Engineer: The target is a bacterial isochorismatase-like domain-containing protein: MFVSNIQNIGSGITHLHPWRISPGERRTTINTRVWDAFLTEQDKAHLAASAPTRRRGFGKKPAVLSVDNYRKALGDKPEPLLESIRTWPASTGLAGWEAADRIAELLTIARAAAIPVIHLTGLAEEESGIPAWAAKLGGRHGLNGQSPEQLDRHRRRFDFIDQAAPLPGEVVLKKTAPSGFFGTPLLSHLIAEGIDTLIVCGESVSGCIRATVTDGCAYRLHMIVVEECVYDRHEACRAINLFDIDQKYGDVLPLSEVIDWITGYSNDTLRSQADTAPQHAQSPS

The starting minibinder has 66 residues: MTEQEKYMSARFGRFLGDLTPEKKERLFALLFRAAGMTEEDVAGAPSRDDLALAAFMHHFQAAMRQ

In silico complex, binder last:
Amino acid sequence: MFVSNIQNIGSGITHLHPWRISPGERRTTINTRVWDAFLTEQDKAHLAASAPTRRRGFGKKPAVLSVDNYRKALGDKPEPLLESIRTWPASTGLAGWEAADRIAELLTIARAAAIPVIHLTGLAEEESGIPAWAAKLGGRHGLNGQSPEQLDRHRRRFDFIDQAAPLPGEVVLKKTAPSGFFGTPLLSHLIAEGIDTLIVCGESVSGCIRATVTDGCAYRLHMIVVEECVYDRHEACRAINLFDIDQKYGDVLPLSEVIDWITGYSNDTLRSQADTAPQHAQSPS
Amino acid sequence: MTEQEKYMSARFGRFLGDLTPEKKERLFALLFRAAGMTEEDVAGAPSRDDLALAAFMHHFQAAMRQ
């Protein structure tokens, strides 16, 4: 525990010498992955005996796909999970808000690199007439007898949080299913724009992220999941679904690696534009 | 500056600390260019890290006002 080491450094006493916990120290020096704590010893042995999975990597033309970064999942303010669910039953609590701040970093840098951002949110049942896909998690019957505040929260449930708010000109799609591809023009938009890579952020890892990444893999898109930018309510759900994504469907990458790729992409795009600039690159308009 | 902006400023500063010098300079070039800064503007700054933070905050704040 870090507290013990701080006590030794700051107060001169700690019994948690790094060598005294040496198996854990060796594990930390080999880049422990978020899912390692949820794998059995047999699972780890199987991975060690197997050929490592290959990263598919990035393609040539990216977009950021911002999945369901809305009030239903985050509420109006950062609150501990068990407090937040009293007003927002589907809240991800403070873990979601930490990811939201990482998402703002991602979006800021992607926009600076002129990378398009595509936003997904829910298509409200009252707008479409289509019943909610997550009826298992609750239905419309919970609206009877609701206070004005509860009704207001329900009306705003699919509104984007400020950290992930769309800019003018960014595509916004409403979906009625977990996958962002199901029943939306997402695929046709990607084809029309020549986009072959999706840099994915949002929630939930076990739900809409997982379903969307699976579909994107099936379409042969390069699916990049930004580890710090995706969130869920249960730690086990986040960890194991990221493991399965990384094994089968896409690449789970740290934010720093994704940002480094974005900067390289931006530099290459500028060099390519300079090399192929038309003879009258500045329009007379 | 709002509390969110102060938090994001500090968070971005910590993120820079996780990058190698080479990766930092590539990110800085992107941020400066996107902010419309010339090489003269950049060369005149007393701290490249502080200028990069200002460029990041400029882009972040513009997005938040949308």
């Amino acid at each position: 525990m870090f507290v013990s080491n701080i006590q030794n450094i700051g107060s001169g006493i700690t019994h948690l010498h790094p060598w005294r916990i040496s198996p854990g120290e060796r594990r930390t020096t080999i880049n422990t992955r978020v899912w390692d704590a949820f794998l059995t010893e047999q699972d780890k042995a199987h991975l060690a005996a197997s050929a490592p999975t290959r990263r598919r990597g990035f393609g040539k033309k990216p977009a950021v796909l911002s999945v369901d970064n809305y009030r239903k999942a985050l509420g109006d303010k950062p609150e501990p999970l068990l407090e937040s669910i009293r007003t927002w039953p589907a809240s991800t609590g403070l873990a979601g808000w930490e990811a939201a701040d990482r998402i703002a970093e991602l979006l800021t840098i992607a926009r600076a690199a002129a990378i398009p951002v595509i936003h997904l949110t829910g298509l409200a049942e009252e707008e479409s007439g289509i019943p909610a896909w997550a009826a298992k998690l609750g239905g419309r019957h919970g609206l009877n007898g609701q206070s004005p505040e509860q009704l207001d929260r329900h009306r705003r449930r699919f509104d984007f949080i400020d950290q992930a708010a769309p800019l003018p000109g960014e595509v916004v799609l409403k979906k009625t299913a977990p996958s962002g591809f199901f029943g939306t023009p997402l695929l046709s938009h990607l084809i029309a724009e020549g986009i072959d890579t999706l840099i994915v952020c949002g929630e939930s890892v076990s739900g809409c992220i997982r379903a969307t990444v699976t579909d994107g893999c099936a379409y042969r898109l390069h699916m990049i999941v930004v580890e710090e930018c995706v969130y869920d309510r249960h730690e086990a759900c986040r960890a194991i679904n990221l493991f399965d994504i990384d094994q089968k469907y896409g690449d789970v990458l740290p934010l720093s690696e994704v940002i480094d790729w974005i900067t390289g992409y931006s530099n290459d795009t500028l060099r390519s534009q300079a090399d192929t600039a038309p003879q009258h690159a500045q329009s007379p308009s | 500056m709002t509390e969110q902006e102060k938090y994001m400023s500090a968070r971005f500063g910590r993120f820079l600390g996780d990058l190698t010098p080479e990766k930092k300079e590539r990110l800085f070039a992107l941020l400066f260019r996107a902010a419309g800064m010339t090489e003269e503007d950049v060369a005149g700054a007393p701290s490249r890290d502080d200028l990069a933070l200002a460029a990041f905050m400029h882009h972040f704040q513009a997005a938040m006002r949308q």

Where does it sit?

Analyst: On a mostly helical surface. The target's A104, T108, I109, A112, A113 and I259 form a largely nonpolar patch, bordered by the charged D101, R102, E105 and D260. The binder meets it mainly with helices 1, 2 and 4. All structures and outcomes here are predictions about the interface, with no experiments behind them.

Engineer: Binder F56, in helix 4, rests against target E105 and T108. What does F56S do?

Analyst: It is computed to be strongly unfavorable. No reliable pose emerges, probably because serine is too small to cover the surface the ring covers.

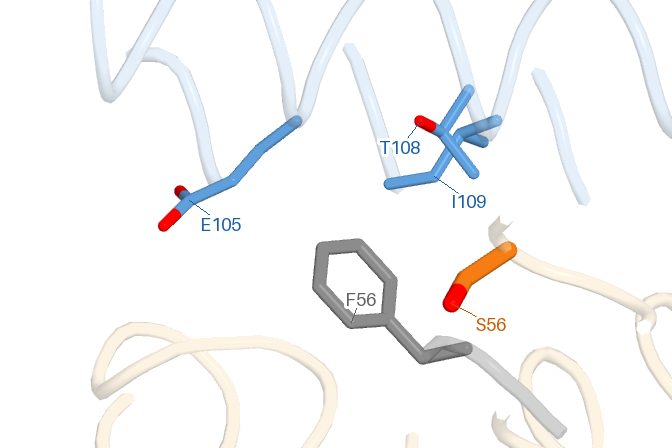
F56S beside target E105, T108 and I109, with the old side chain gray, the new one orange and target residues blue. Only one of the repeated predictions is pictured each time, with dashes for its possible hydrogen bonds; the discussion ignores those that don't recur across predictions.

Engineer: In binder helix 2, L30 touches target A112, A113 and T263. How about L30I?

Analyst: The edit is computed to be unfavorable, and the binder cannot be placed with confidence. Isoleucine matches leucine in size but branches nearer the backbone, which may suit both the helix and this patch less well.

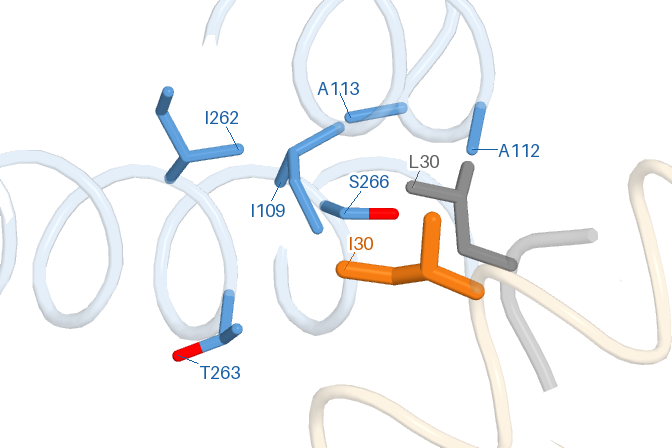
L30I with target residues including A112, A113 and T263.

Engineer: Take L19F, L27A and A34S together. The binder's loop residue L19 grazes target S256, L27 lies against target I109, I259 and T263, and A34 meets target A112.

Analyst: That design is computed to be unfavorable, with no dependable pose. Trimming L27 plausibly costs hydrophobic packing, but the bulkier F19 or more polar S34 could also be responsible.

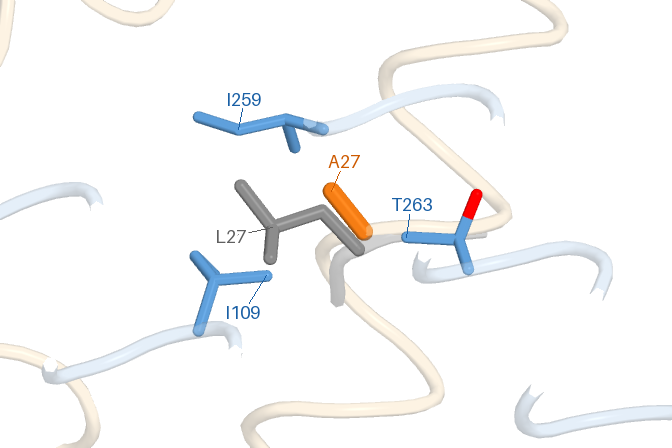
L27A with target I109, I259 and T263.

Engineer: And K23N with R33S? Binder K23 touches target D260, while R33 hydrogen-bonds to target S266 and N267 and leans on L270.

Analyst: The pair is computed to be highly unfavorable, leaving the binder's position uncertain. Both edits shorten a side chain and remove a positive charge, so lost reach or lost attraction may matter, at either position.

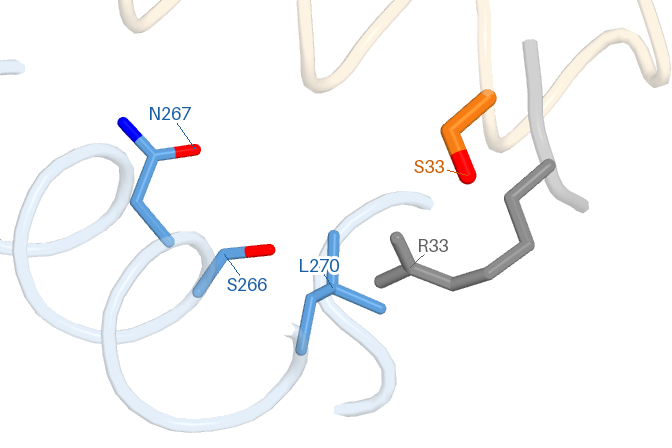
R33S with target S266, N267 and L270.

Engineer: In binder helix 1, Y7 hydrogen-bonds to target E98 and touches D101, and F15 sits on target S256 and I259. What about Y7R plus F15L?

Analyst: This design is computed to be favorable and becomes the parent sequence. R7 forms a salt bridge with target D101, and L15 keeps the ring's partners. The pose shifts, and binder M8, R11 and L19 gain packing against target A104, E105 and S256, respectively. The charge pair may help, as may the smaller leucine, but their effects are not separated.

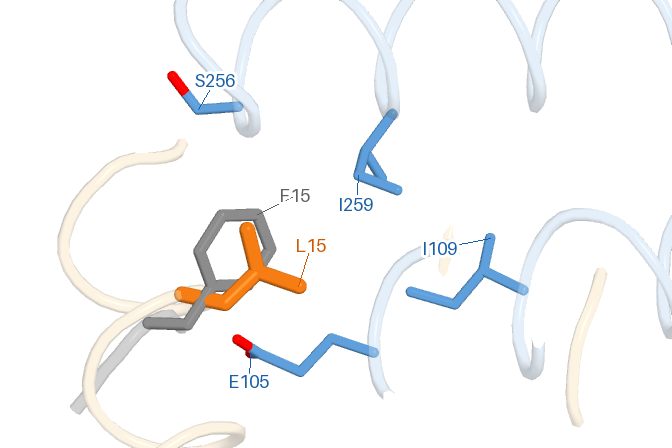
F15L with target E105, I109, S256 and I259.

Engineer: Binder M8 now contacts target D101, A104 and E105. How does M8I fare?

Analyst: It is computed to be strongly unfavorable. I8 has no lasting contact with the target, and binder R11 loses its packing against E105. The shorter, branched side chain probably cannot reach where flexible methionine does.

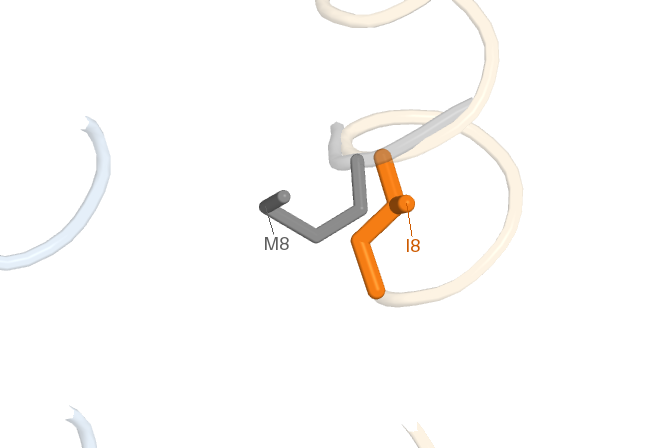
M8I, with the parent binder laid onto the new pose.

Engineer: What if binder K23, which lies against target D260, takes the single edit K23F?

Analyst: The result is computed to be very unfavorable, and no trustworthy pose appears. A likely reason is that a bulky, uncharged ring is a poor neighbor for aspartate, whereas lysine complements its charge.

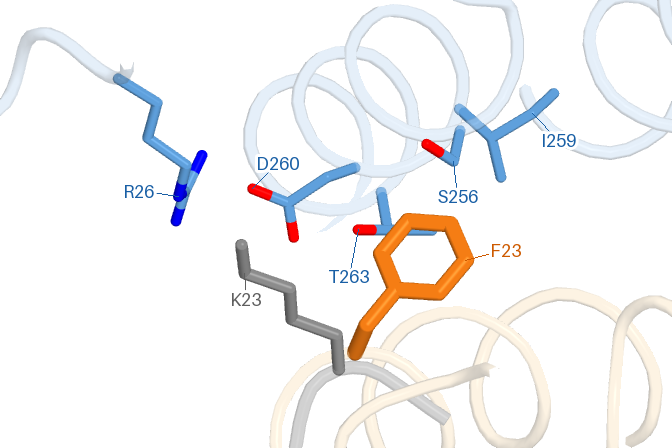
K23F laid onto the parent's pose, with target residues including S256, I259 and D260.

Engineer: Binder H59 only brushes target T108, and F60 rests on target A104. What happens with H59Y and F60Q?

Analyst: Together they are computed to be strongly unfavorable. The complex has no clear arrangement. Glutamine may give up useful nonpolar packing, or tyrosine may crowd the interface, and this design cannot distinguish the two.

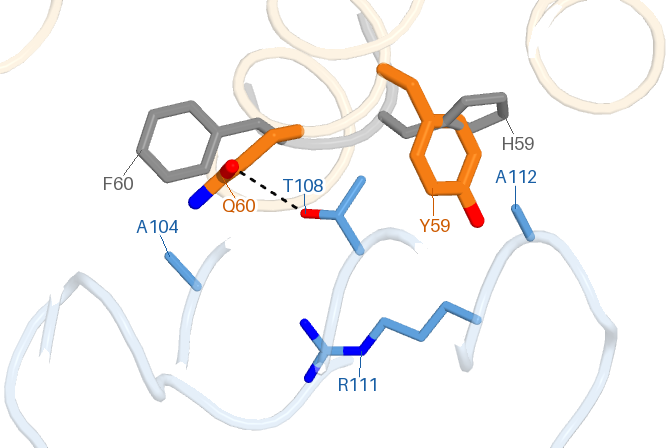
H59Y and F60Q with target A104, T108, R111 and A112.

Engineer: Consider T2S with R11S. Binder T2 has no stable target contact, while R11 touches target D101, R102 and E105, its positive charge close to that of R102.

Analyst: This design is computed to be strongly favorable, so both edits enter the parent sequence. S11 hydrogen-bonds to target R102 and E105, while S2 stays off the interface. Binder R7 gains packing on target D101, though F56 loses touch with target I109, and binder R14 and D18 approach like charges at target R102 and E228. Trading repulsion for hydrogen bonds at position 11 is a plausible explanation, although that edit is not tested alone.

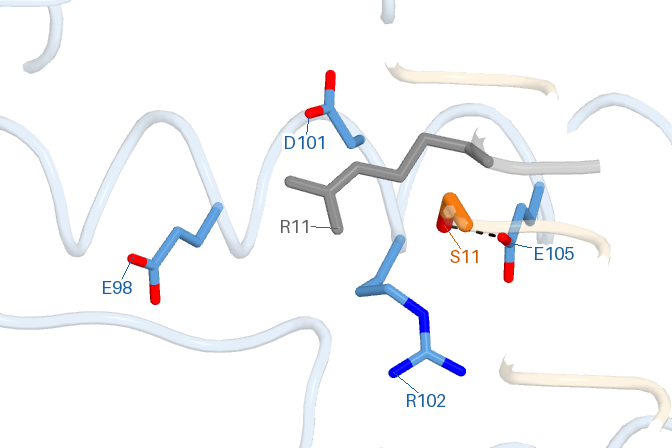
R11S with target E98, D101, R102 and E105.

Engineer: Binder F12 makes a backbone hydrogen bond to target E105, and D18 sits near the similarly charged target E228. What do F12L and D18A give?

Analyst: A design computed to be unfavorable. L12 keeps the backbone bond, A18 lightly touches target S256, and binder Q66 loses contact with target P168. Since an apparent repulsion disappears, the contacts do not readily explain the result.

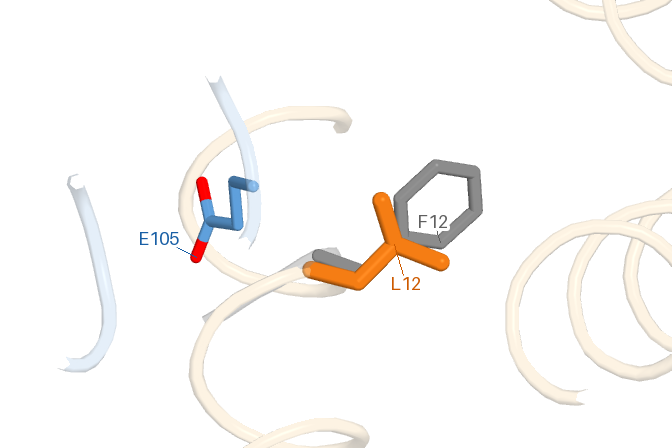
F12L with target E105.

Engineer: Back at binder F56, against target E105 and T108, how does F56W compare?

Analyst: Tryptophan is computed to be highly unfavorable. It keeps both contacts and adds target I109, but the pose moves. Binder M8 loses its packing on target D101, and S11 and F12 lose their hydrogen bonds to target R102 and E105, respectively. The larger ring seems to gain local contact at the expense of helix 1.

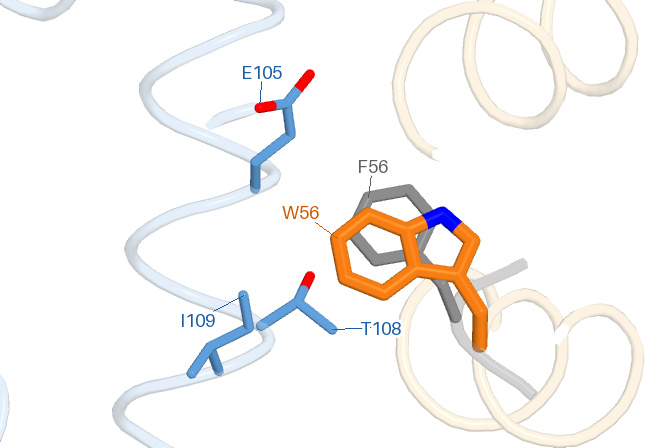
F56W with target E105, T108 and I109.

Engineer: Binder L19 sits against target S256. What about L19Y?

Analyst: It is computed to be roughly neutral, so the parent sequence keeps leucine. Y19 still touches S256 and hydrogen-bonds to the target backbone at S256 and D260. Binder D18 moves away from target E228, but F12 loses its bond to target E105. Gains and losses may cancel.

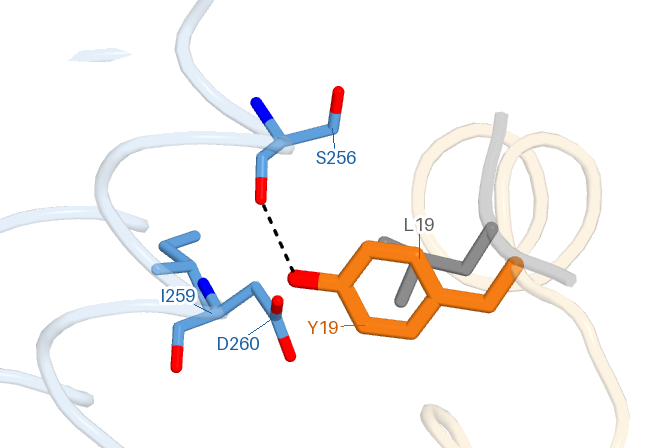
L19Y with target S256, I259 and D260.

Engineer: And H59L alone, where the binder's histidine just grazes target T108?

Analyst: That edit is computed to be favorable and joins the parent sequence. The pose shifts, yet L59 makes only light contact with target T108 and A112. Leucine may suit the helix and its nonpolar surroundings, though such faint contacts explain little.

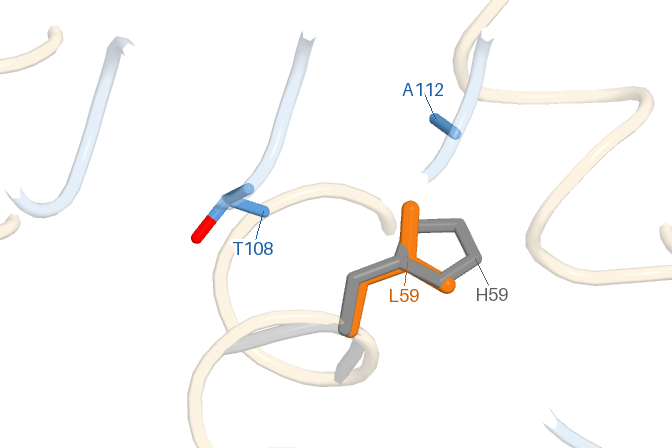
H59L with target T108 and A112, the parent binder laid onto the new pose.

Engineer: What about M8Q, D18E and L51A? Binder M8 touches target D101 and A104, D18 remains near target E228, and L51 has no consistent target contact.

Analyst: The combination is computed to be favorable and is carried forward. In a shifted pose, Q8 lies against target D101 and hydrogen-bonds to its backbone and to E105. E18 forms a salt bridge with target R102 while staying near E228. Binder S11 loses its bond to R102, R14 moves away from that like charge, and L15 gains contact with target E105. Unlike isoleucine, glutamine preserves methionine's reach, and glutamate extends beyond aspartate. Either may help, but no edit is isolated.

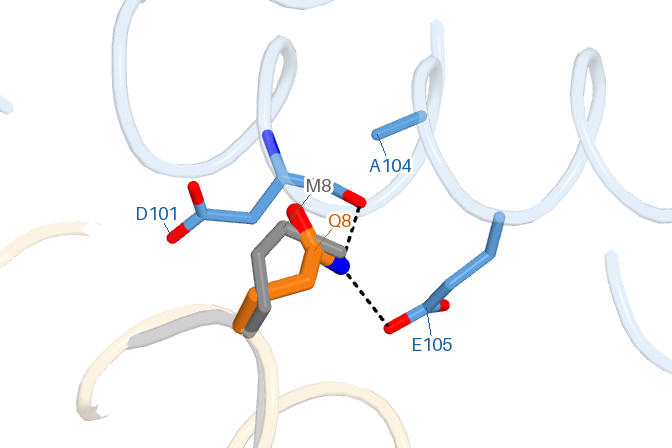
M8Q with target D101, A104 and E105, the parent binder laid onto the new pose.

Engineer: Which design comes out best overall?

Analyst: The one carrying T2S, Y7R, M8Q, R11S, F15L, D18E, L51A and H59L. It is computed to be far more favorable than the start, with a confidently predicted interface: MSEQEKRQSASFGRLLGELTPEKKERLFALLFRAAGMTEEDVAGAPSRDDAALAAFMHLFQAAMRQ

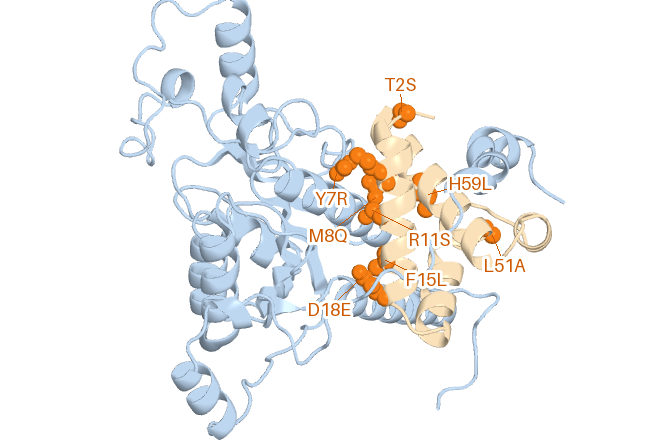
The whole final complex, with the target pale blue, the binder pale orange and side chains that differ from the start as orange spheres.

Engineer: So what does this target want from a binder?

Analyst: The predictions favor a fitted nonpolar center with a complementary polar rim. Binder L15, L27, L30 and A34 cover the patch around target I109, A112 and I259, while F56 and F60 cover target T108 and A104, with leucine preferred to histidine at binder position 59. In helix 1, R7, a long polar Q8, a small S11 and an acidic E18 match the target's D101, R102 and E105. In helix 2, the long, basic K23 and R26 face target D260, and R33 reaches target S266.

The single edits argue against isoleucine at binder positions 8 and 30, phenylalanine at 23, and either a much smaller or a larger side chain at 56. Less certainly, the combined edits argue against shortening L27 or R33, making position 60 polar, or placing a positive charge at position 11 beside target R102.